# Editing a nanobody against a Bifidobacterium DUF1795 protein

The binding site on this DUF1795 domain-containing protein from Bifidobacterium mixes nonpolar side chains with charged ones, many of them acidic, across strands, loops and helices. A binder has to cover the oily surface without leaving nearby polar groups cut off from both water and hydrogen-bond partners. All structures and binding outcomes described here come from computation, and none has been measured.

Target sequence: MQFDYSLIDEQLVITDPKDFHYNCDEHPVNGNKLVIDMPTDEVKALRDYLDTELERYQATRRRPEEPEPIEDGFYVTQDGILIQRDGEHQTYLYAVYASPAAYYSDWRILVADLGTSAFPLTRVTVDDFRKLVRK

Starting nanobody (VHH): QVQLVESGGGLVQAGGSLRLSCAASGFTIDSKLAHWYRQAPGKEREWVAAISSSGGFRHYADSVKGRFTISRDNAKNTVYLQMNSLKPEDTAVYYCNVAEKLGPLEFREYWGQGTQVTVSA

Residues are numbered sequentially along each chain, without an antibody numbering scheme. Each variant is built on the working design, meaning the best so far, and compared with it.

In the starting model, CDR1 residues L33 and H35 lie against target Y97, with L33 also touching target I81. In CDR2, S53 hydrogen-bonds to target D79, and F57 meets target I81, Y104 and D113. From CDR3, L105 contacts target V124 and D128, while F107 covers target V76, G80 and L132.

## 1. S31R + L33I

The S31R + L33I variant is a poorer predicted binder than the starting design. Both edits fall in CDR1, where S31 only grazes target Q78 and D79 and L33 rests on target I81 and Y97. Arginine might seem a natural partner for the nearby aspartate, and isoleucine keeps the nonpolar character of leucine. The variant has no reliable binding pose, however, so neither expectation can be checked against contacts.

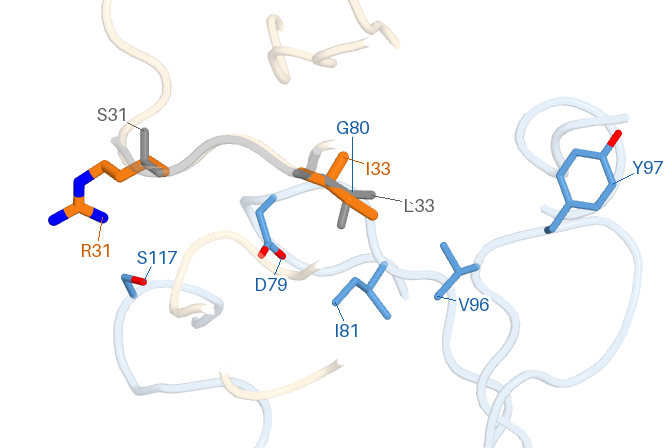
L33I and S31R are shown near target D79, I81 and Y97, with old side chains in gray, new ones in orange and target residues in blue. Throughout, dashed lines are the polar contacts of just the one model drawn; the discussion ignores those that don't recur across predictions.

## 2. L33E + S53A

L33E + S53A is predicted to impair binding severely, and the model cannot place the nanobody with confidence. Glutamate puts a negative charge where leucine meets target I81 and Y97, close to the acidic target D79. In CDR2, alanine removes the hydroxyl that binder S53 offers to that aspartate. Either change could plausibly account for the loss.

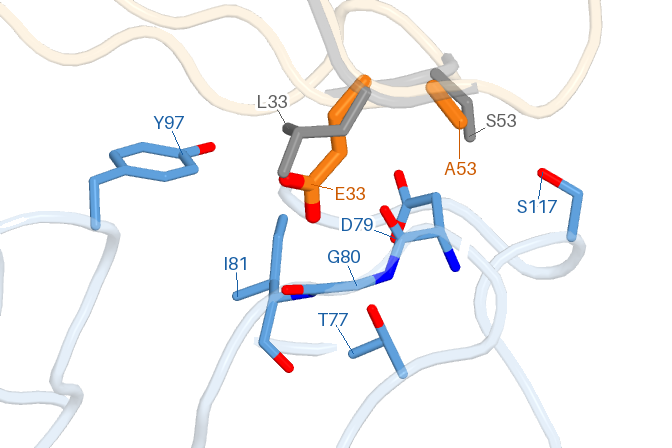
L33E and S53A are shown near target D79, I81 and Y97, with the variant laid onto the earlier design's pose.

## 3. K32F + L33Y

The K32F + L33Y variant underperforms in silico by a wide margin. Binder K32 has only marginal contact with target D79, but phenylalanine removes a positive charge from its vicinity. Tyrosine adds bulk and a hydroxyl where L33 meets target I81 and Y97. With no dependable pose, the effects of the two neighboring rings cannot be separated.

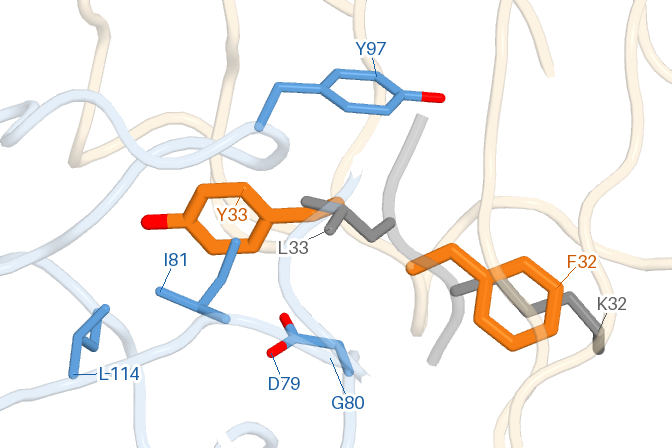
L33Y and K32F are shown with target D79, I81, Y97 and L114.

## 4. S31R + F107L

With S31R + F107L, the nanobody is expected to be a much weaker binder, and its placement becomes uncertain. The ring of binder F107 spans target V76, G80 and L132. Glycine has no side chain, so it leaves backbone accessible to a flat ring, and the smaller leucine may cover this surface less well. The peripheral S31R edit also occurs in variant 1 and could share the blame.

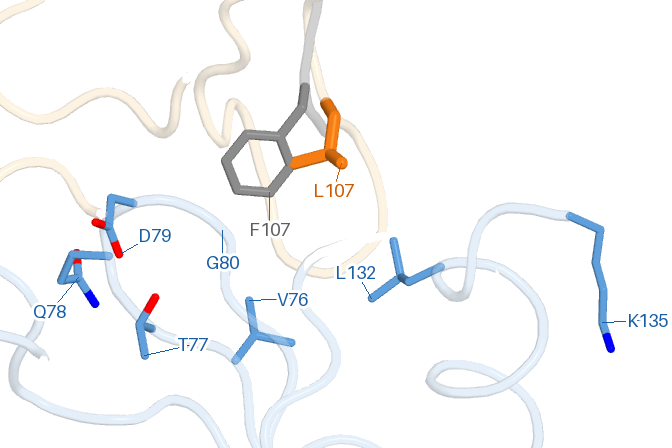
F107L is shown with target V76, G80 and L132.

## 5. K32R + K101I

K32R + K101I is predicted to be highly damaging. Binder K32 in CDR1 and K101 in CDR3 merely brush target D79 and Q78, respectively. Arginine preserves one charge, while isoleucine replaces the other with a branched hydrocarbon. No convincing pose emerges, and the sparse original contacts do not explain so large an effect.

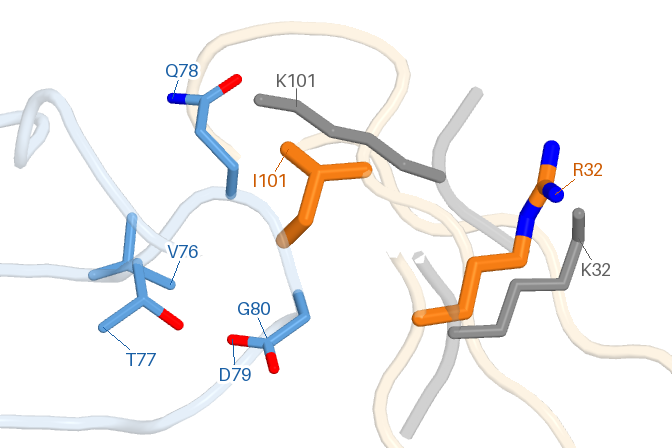
K101I and K32R are shown beside the target segment from V76 to G80.

## 6. L33F + L105R

The L33F + L105R variant is a far poorer predicted binder and lacks a well-defined pose. Phenylalanine keeps binder position 33 nonpolar but enlarges it beside target I81 and Y97. In CDR3, arginine replaces a leucine lying against target V124 and D128. It could in principle pair with the aspartate, but its charged tip is ill suited to the valine. This pair alone cannot show which edit is costly.

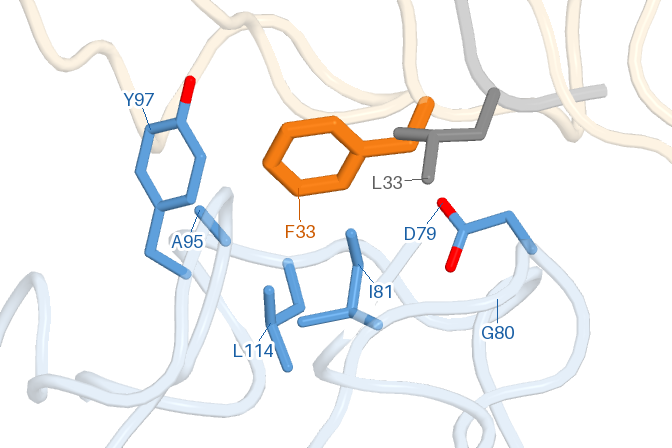
L33F is shown with target D79, I81, A95 and Y97.

## 7. S53P + K101Y

S53P + K101Y is predicted to impair binding greatly. Binder S53 hydrogen-bonds to target D79 through both backbone and side chain. Proline has neither an amide hydrogen nor a hydroxyl, and it restricts the shape of CDR2. Tyrosine meanwhile replaces a lysine that scarcely reaches target Q78. Loss of the serine's bonds is a reasonable explanation, though there is no trustworthy pose to confirm it.

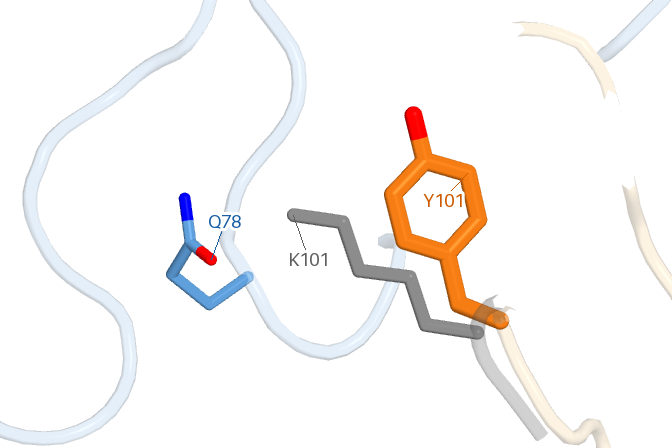
K101Y is shown near target Q78, with the variant laid onto the earlier design's pose.

## 8. L33I + G56R

The L33I + G56R variant probably underperforms in silico. Binder I33 retains contact with target I81 and trades target Y97 for D79, with which it forms a backbone-to-backbone hydrogen bond. In CDR2, G56 only skims target D113, whereas arginine lies against both D113 and the helical target residue E55. A longer side chain can evidently reach that helix, but the added contacts do not explain the likely decline.

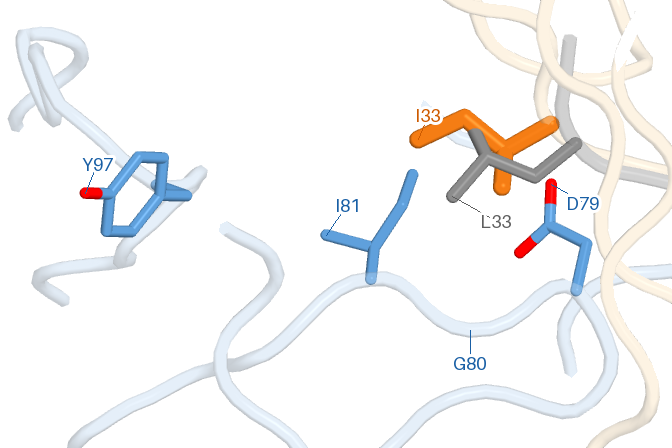
L33I is shown with target D79, G80, I81 and Y97.

## 9. S31G + L33N

S31G + L33N yields what is expected to be a much weaker binder, with no settled position on the target. Glycine removes the small side chain near target Q78 and D79 and may loosen CDR1. Asparagine is close to leucine in size but presents a polar amide to target I81 and Y97. Together with L33E, this suggests that a strongly polar side chain fits poorly at binder position 33.

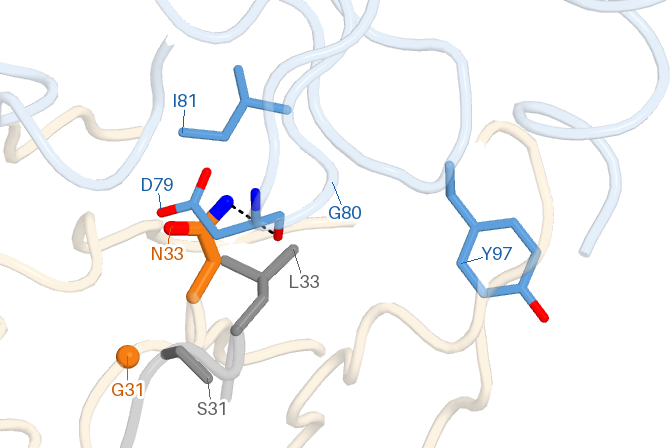
L33N and S31G are shown with target D79, G80, I81 and Y97.

## 10. L105I + F107L

The L105I + F107L variant is a poorer predicted binder, and its pose is unresolved. Both CDR3 positions remain hydrophobic, but the branch point moves in the side chain facing target V124 and D128, and the ring over target V76, G80 and L132 disappears. F107L has now fared badly with two different partners, hinting that shape matters there as well as hydrophobicity.

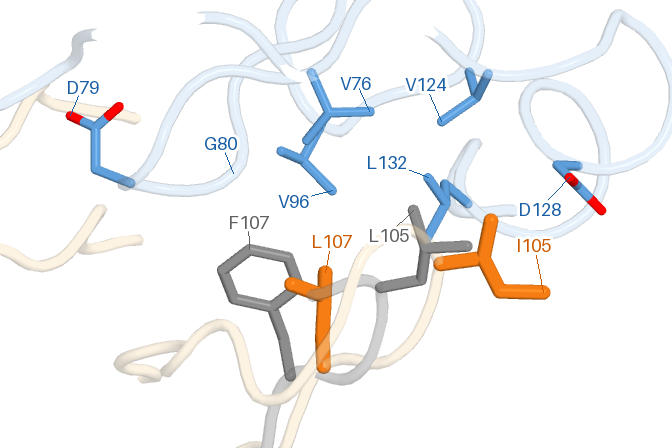
F107L and L105I are shown with target V76, G80, V124, D128 and L132.

## 11. L33F + G56Y

L33F + G56Y is predicted to improve binding, and this variant becomes the working design. Binder F33 keeps the contact with target I81, exchanges target Y97 for A95 and D79, and hydrogen-bonds to D79 through its backbone. Binder Y56 reaches well beyond the former glycine, lying against target T52, E55, R56 and D113. An aromatic ring can rest on the aliphatic parts of such polar side chains while leaving their tips hydrated.

The pose also shifts. Binder H35 leaves target Y97 to touch and hydrogen-bond with target R134, and the binder S31 backbone gains a bond to target S117. Binder S53 loses its bonds to target D79. The gain belongs to the pair of edits, although the contrast with variant 6 shows that the outcome of L33F depends on what accompanies it.

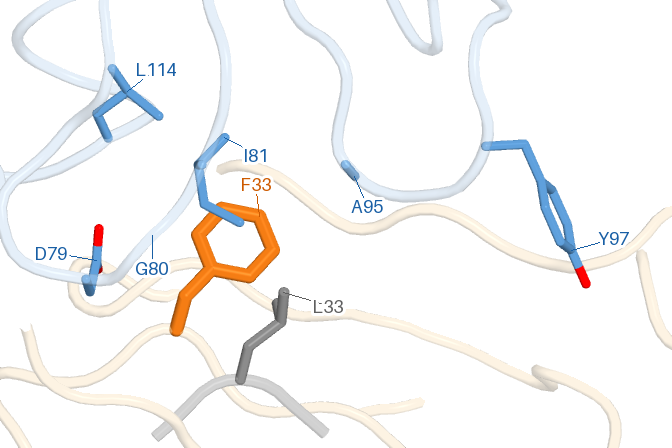
L33F is shown with target D79, I81, A95, Y97 and L114.

## 12. L105I + E109D

The L105I + E109D variant outperforms the working design in silico and replaces it, carrying F33 and Y56 forward. Both new CDR3 residues keep their predecessors' partners: I105 touches target V124 and D128, and D109 forms a salt bridge with target R134. Elsewhere, binder F57 gains contact with target A95 and binder F107 with target D79, while binder K101 loses hydrogen bonds to target Q78 and T122.

The shorter acid and the β-branched isoleucine may hold the same interactions with less flexibility, but the contacts give no clear cause. The result also makes F107L the likelier liability in variant 10, although the background differs.

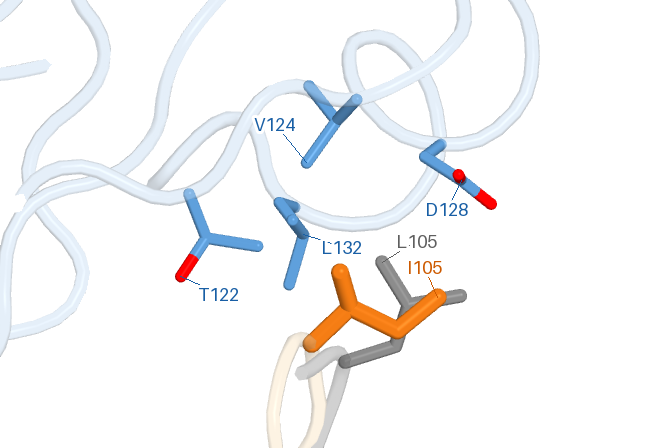
L105I is shown with target T122, V124, D128 and L132.

## 13. H35T + D109N

H35T + D109N is predicted to be severely damaging. Both edits remove interactions with target R134. Threonine, shorter than histidine, makes no persistent target contact, and neutral asparagine gives up the salt bridge, instead touching and hydrogen-bonding to target Y97. The framework contacts rearrange too: binder W47 moves from target V96 and Y97 to A98, and binder Y37 meets target Y97. The arginine appears to be an anchor for which these new contacts cannot compensate.

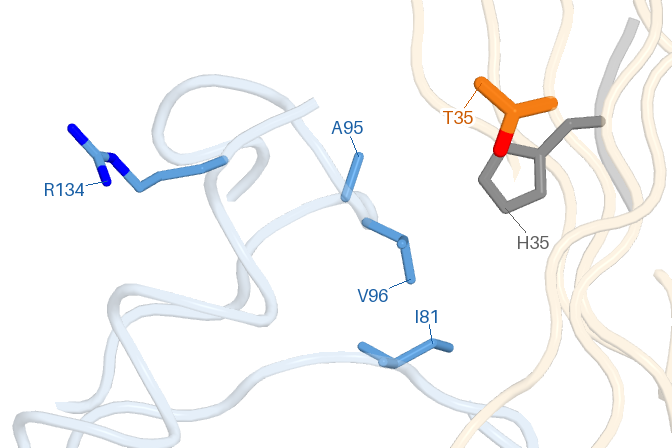
H35T is shown with target I81, A95, V96 and R134.

## 14. S31Y + F107K

The S31Y + F107K variant is expected to be a far weaker binder, and no credible pose is found. Binder S31 bonds to target S117 through its backbone, which tyrosine could retain if its ring found room. Lysine replaces the ring covering target V76, D79, G80 and L132. Despite the nearby aspartate, a flexible charged chain is probably a poor cover for this mostly nonpolar patch.

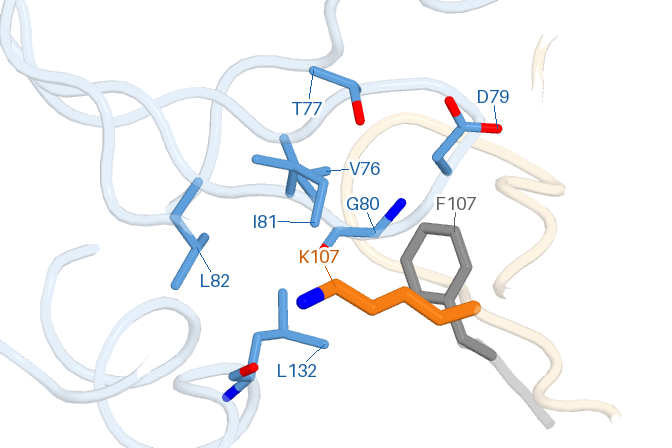
F107K is shown near target V76, D79, G80 and L132, with the variant laid onto the earlier design's pose.

## 15. F33M + F107D

F33M + F107D underperforms heavily in silico and leaves the binding geometry undetermined. Methionine substitutes a flexible chain for the ring against target D79, I81 and A95. Aspartate brings a short, charged side chain to target V76 and L132, with possible repulsion from target D79. Every replacement of binder F107 so far accompanies a predicted loss, though always alongside a second edit.

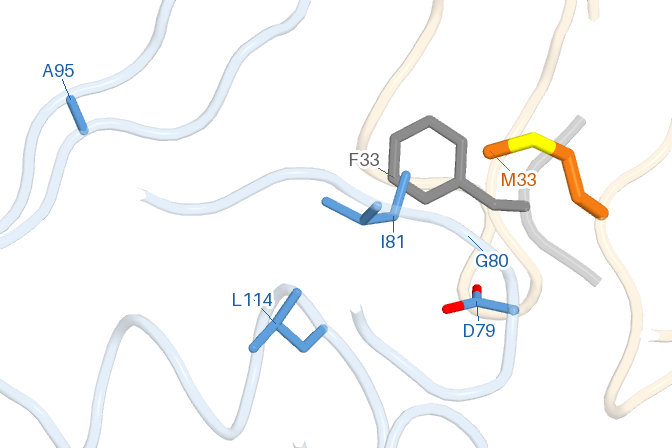
F33M is shown with target D79, I81, A95 and L114.

## 16. Y56R + D109E

The Y56R + D109E variant is a poorer predicted binder. The new binder arginine still touches target T52, E55 and D113, and adds hydrogen bonds involving target R56 and the target A112 backbone. Binder E109, however, hardly reaches target R134, and binder F57 loses target A95. Giving up the salt bridge may outweigh the new bonds. Glutamate does form that bridge before the edits of variant 12, so its failure here seems to depend on the surrounding residues.

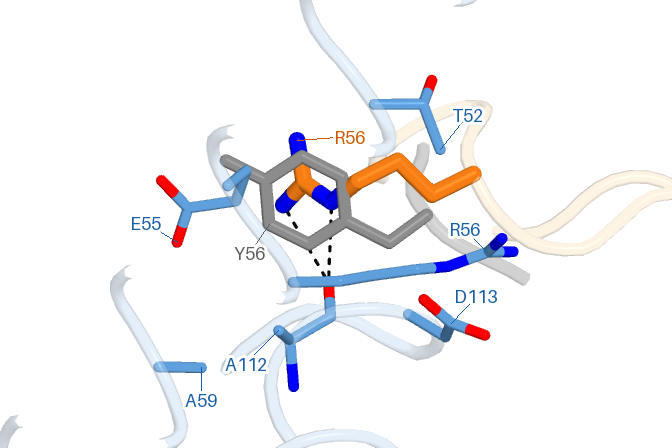
Y56R is shown with target T52, E55, R56, A112 and D113.

## 17. F33V + R58L

F33V + R58L is predicted to impair binding sharply. Valine keeps contact with target D79 and I81 but falls short of target A95. In CDR2, leucine abolishes the salt bridge from binder R58 to target E53 and finds no lasting partner. Binder H35 also loses its hydrogen bond to target R134, and binder F57 slips from target L93 and A95 to Y94. New contacts from binder H59 and I105 apparently cannot offset the smaller nonpolar surface and the missing charge pair.

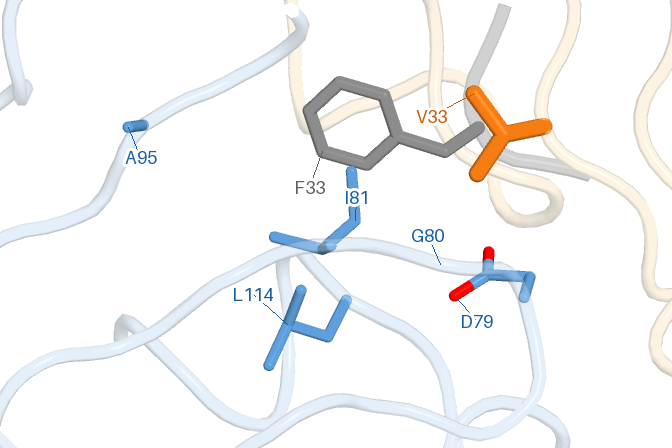
F33V is shown with target D79, I81, A95 and L114.

## 18. S53H + I105L

With S53H + I105L, the nanobody is expected to be a much weaker binder. In the working design, S53 hydrogen-bonds to target S117 and the target L114 backbone. Histidine instead lies against target D113, L114 and G115, with a backbone-to-backbone bond to D113. Binder L105 keeps target V124 and D128, and binder K101 regains its bond to target T122. However, binder F33 trades target A95 for L114, and binder H35 loses target R134. The bulkier histidine may displace the neighboring loops, though the return to leucine could also contribute.

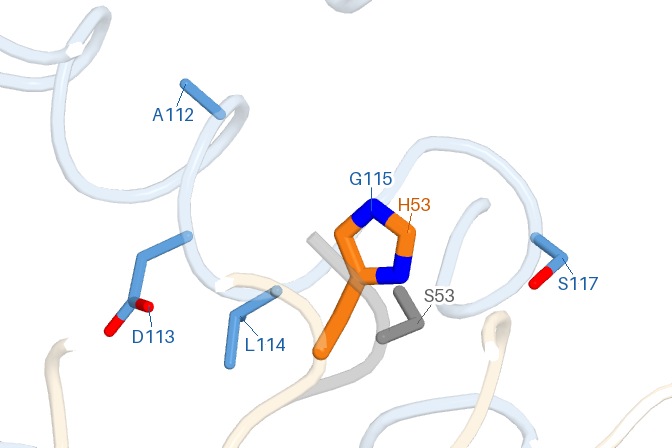
S53H is shown with target D113, L114, G115 and S117.

## What the target wants from a binder

The best design overall is variant 12, which carries L33F + G56Y + L105I + E109D. It is a far better predicted binder than the starting nanobody, and its interface is modelled with confidence.

Final sequence: QVQLVESGGGLVQAGGSLRLSCAASGFTIDSKFAHWYRQAPGKEREWVAAISSSGYFRHYADSVKGRFTISRDNAKNTVYLQMNSLKPEDTAVYYCNVAEKLGPIEFRDYWGQGTQVTVSA

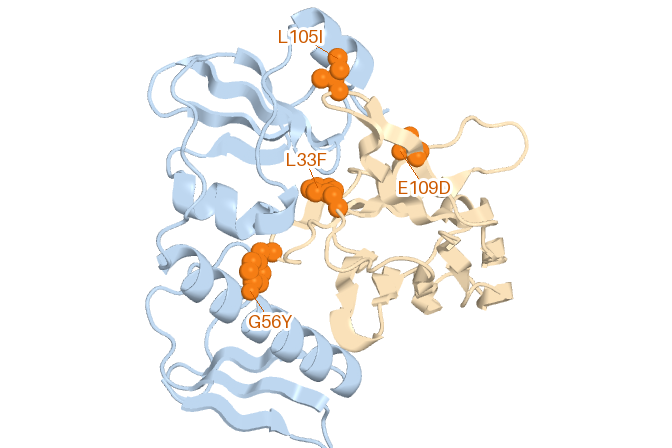
The whole final complex is shown with the target in pale blue, the binder in pale orange and the side chains that differ from the start as orange spheres.

The predictions favor aromatic cover at several points: binder F33 against target I81 and A95, F107 over target V76, G80 and L132, and Y56 along the target helix bearing T52, E55 and R56. Binder F57 adds contact with target L93, A95 and A101, and framework W47 with target V96 and Y97, though neither is edited here. A branched nonpolar side chain such as I105 suits target V124.

Around this core, the predictions favor specific polar partners. Target R134 is met by the acid D109 and by binder H35, Y37 and N97, while target E53 pairs with binder R58. The small CDR2 serines at 52 to 54 hydrogen-bond to the target backbone from A112 to L114.

The predictions disfavor smaller or more polar replacements for F33 and F107, arginine at binder position 105, bulk or proline at 53, and loss of the partners for target R134 and E53. Arginine at binder position 31 or 56 brings no predicted gain despite nearby target acids. Because every variant pairs two edits, these preferences are inferences from combinations, and no single edit's effect is isolated.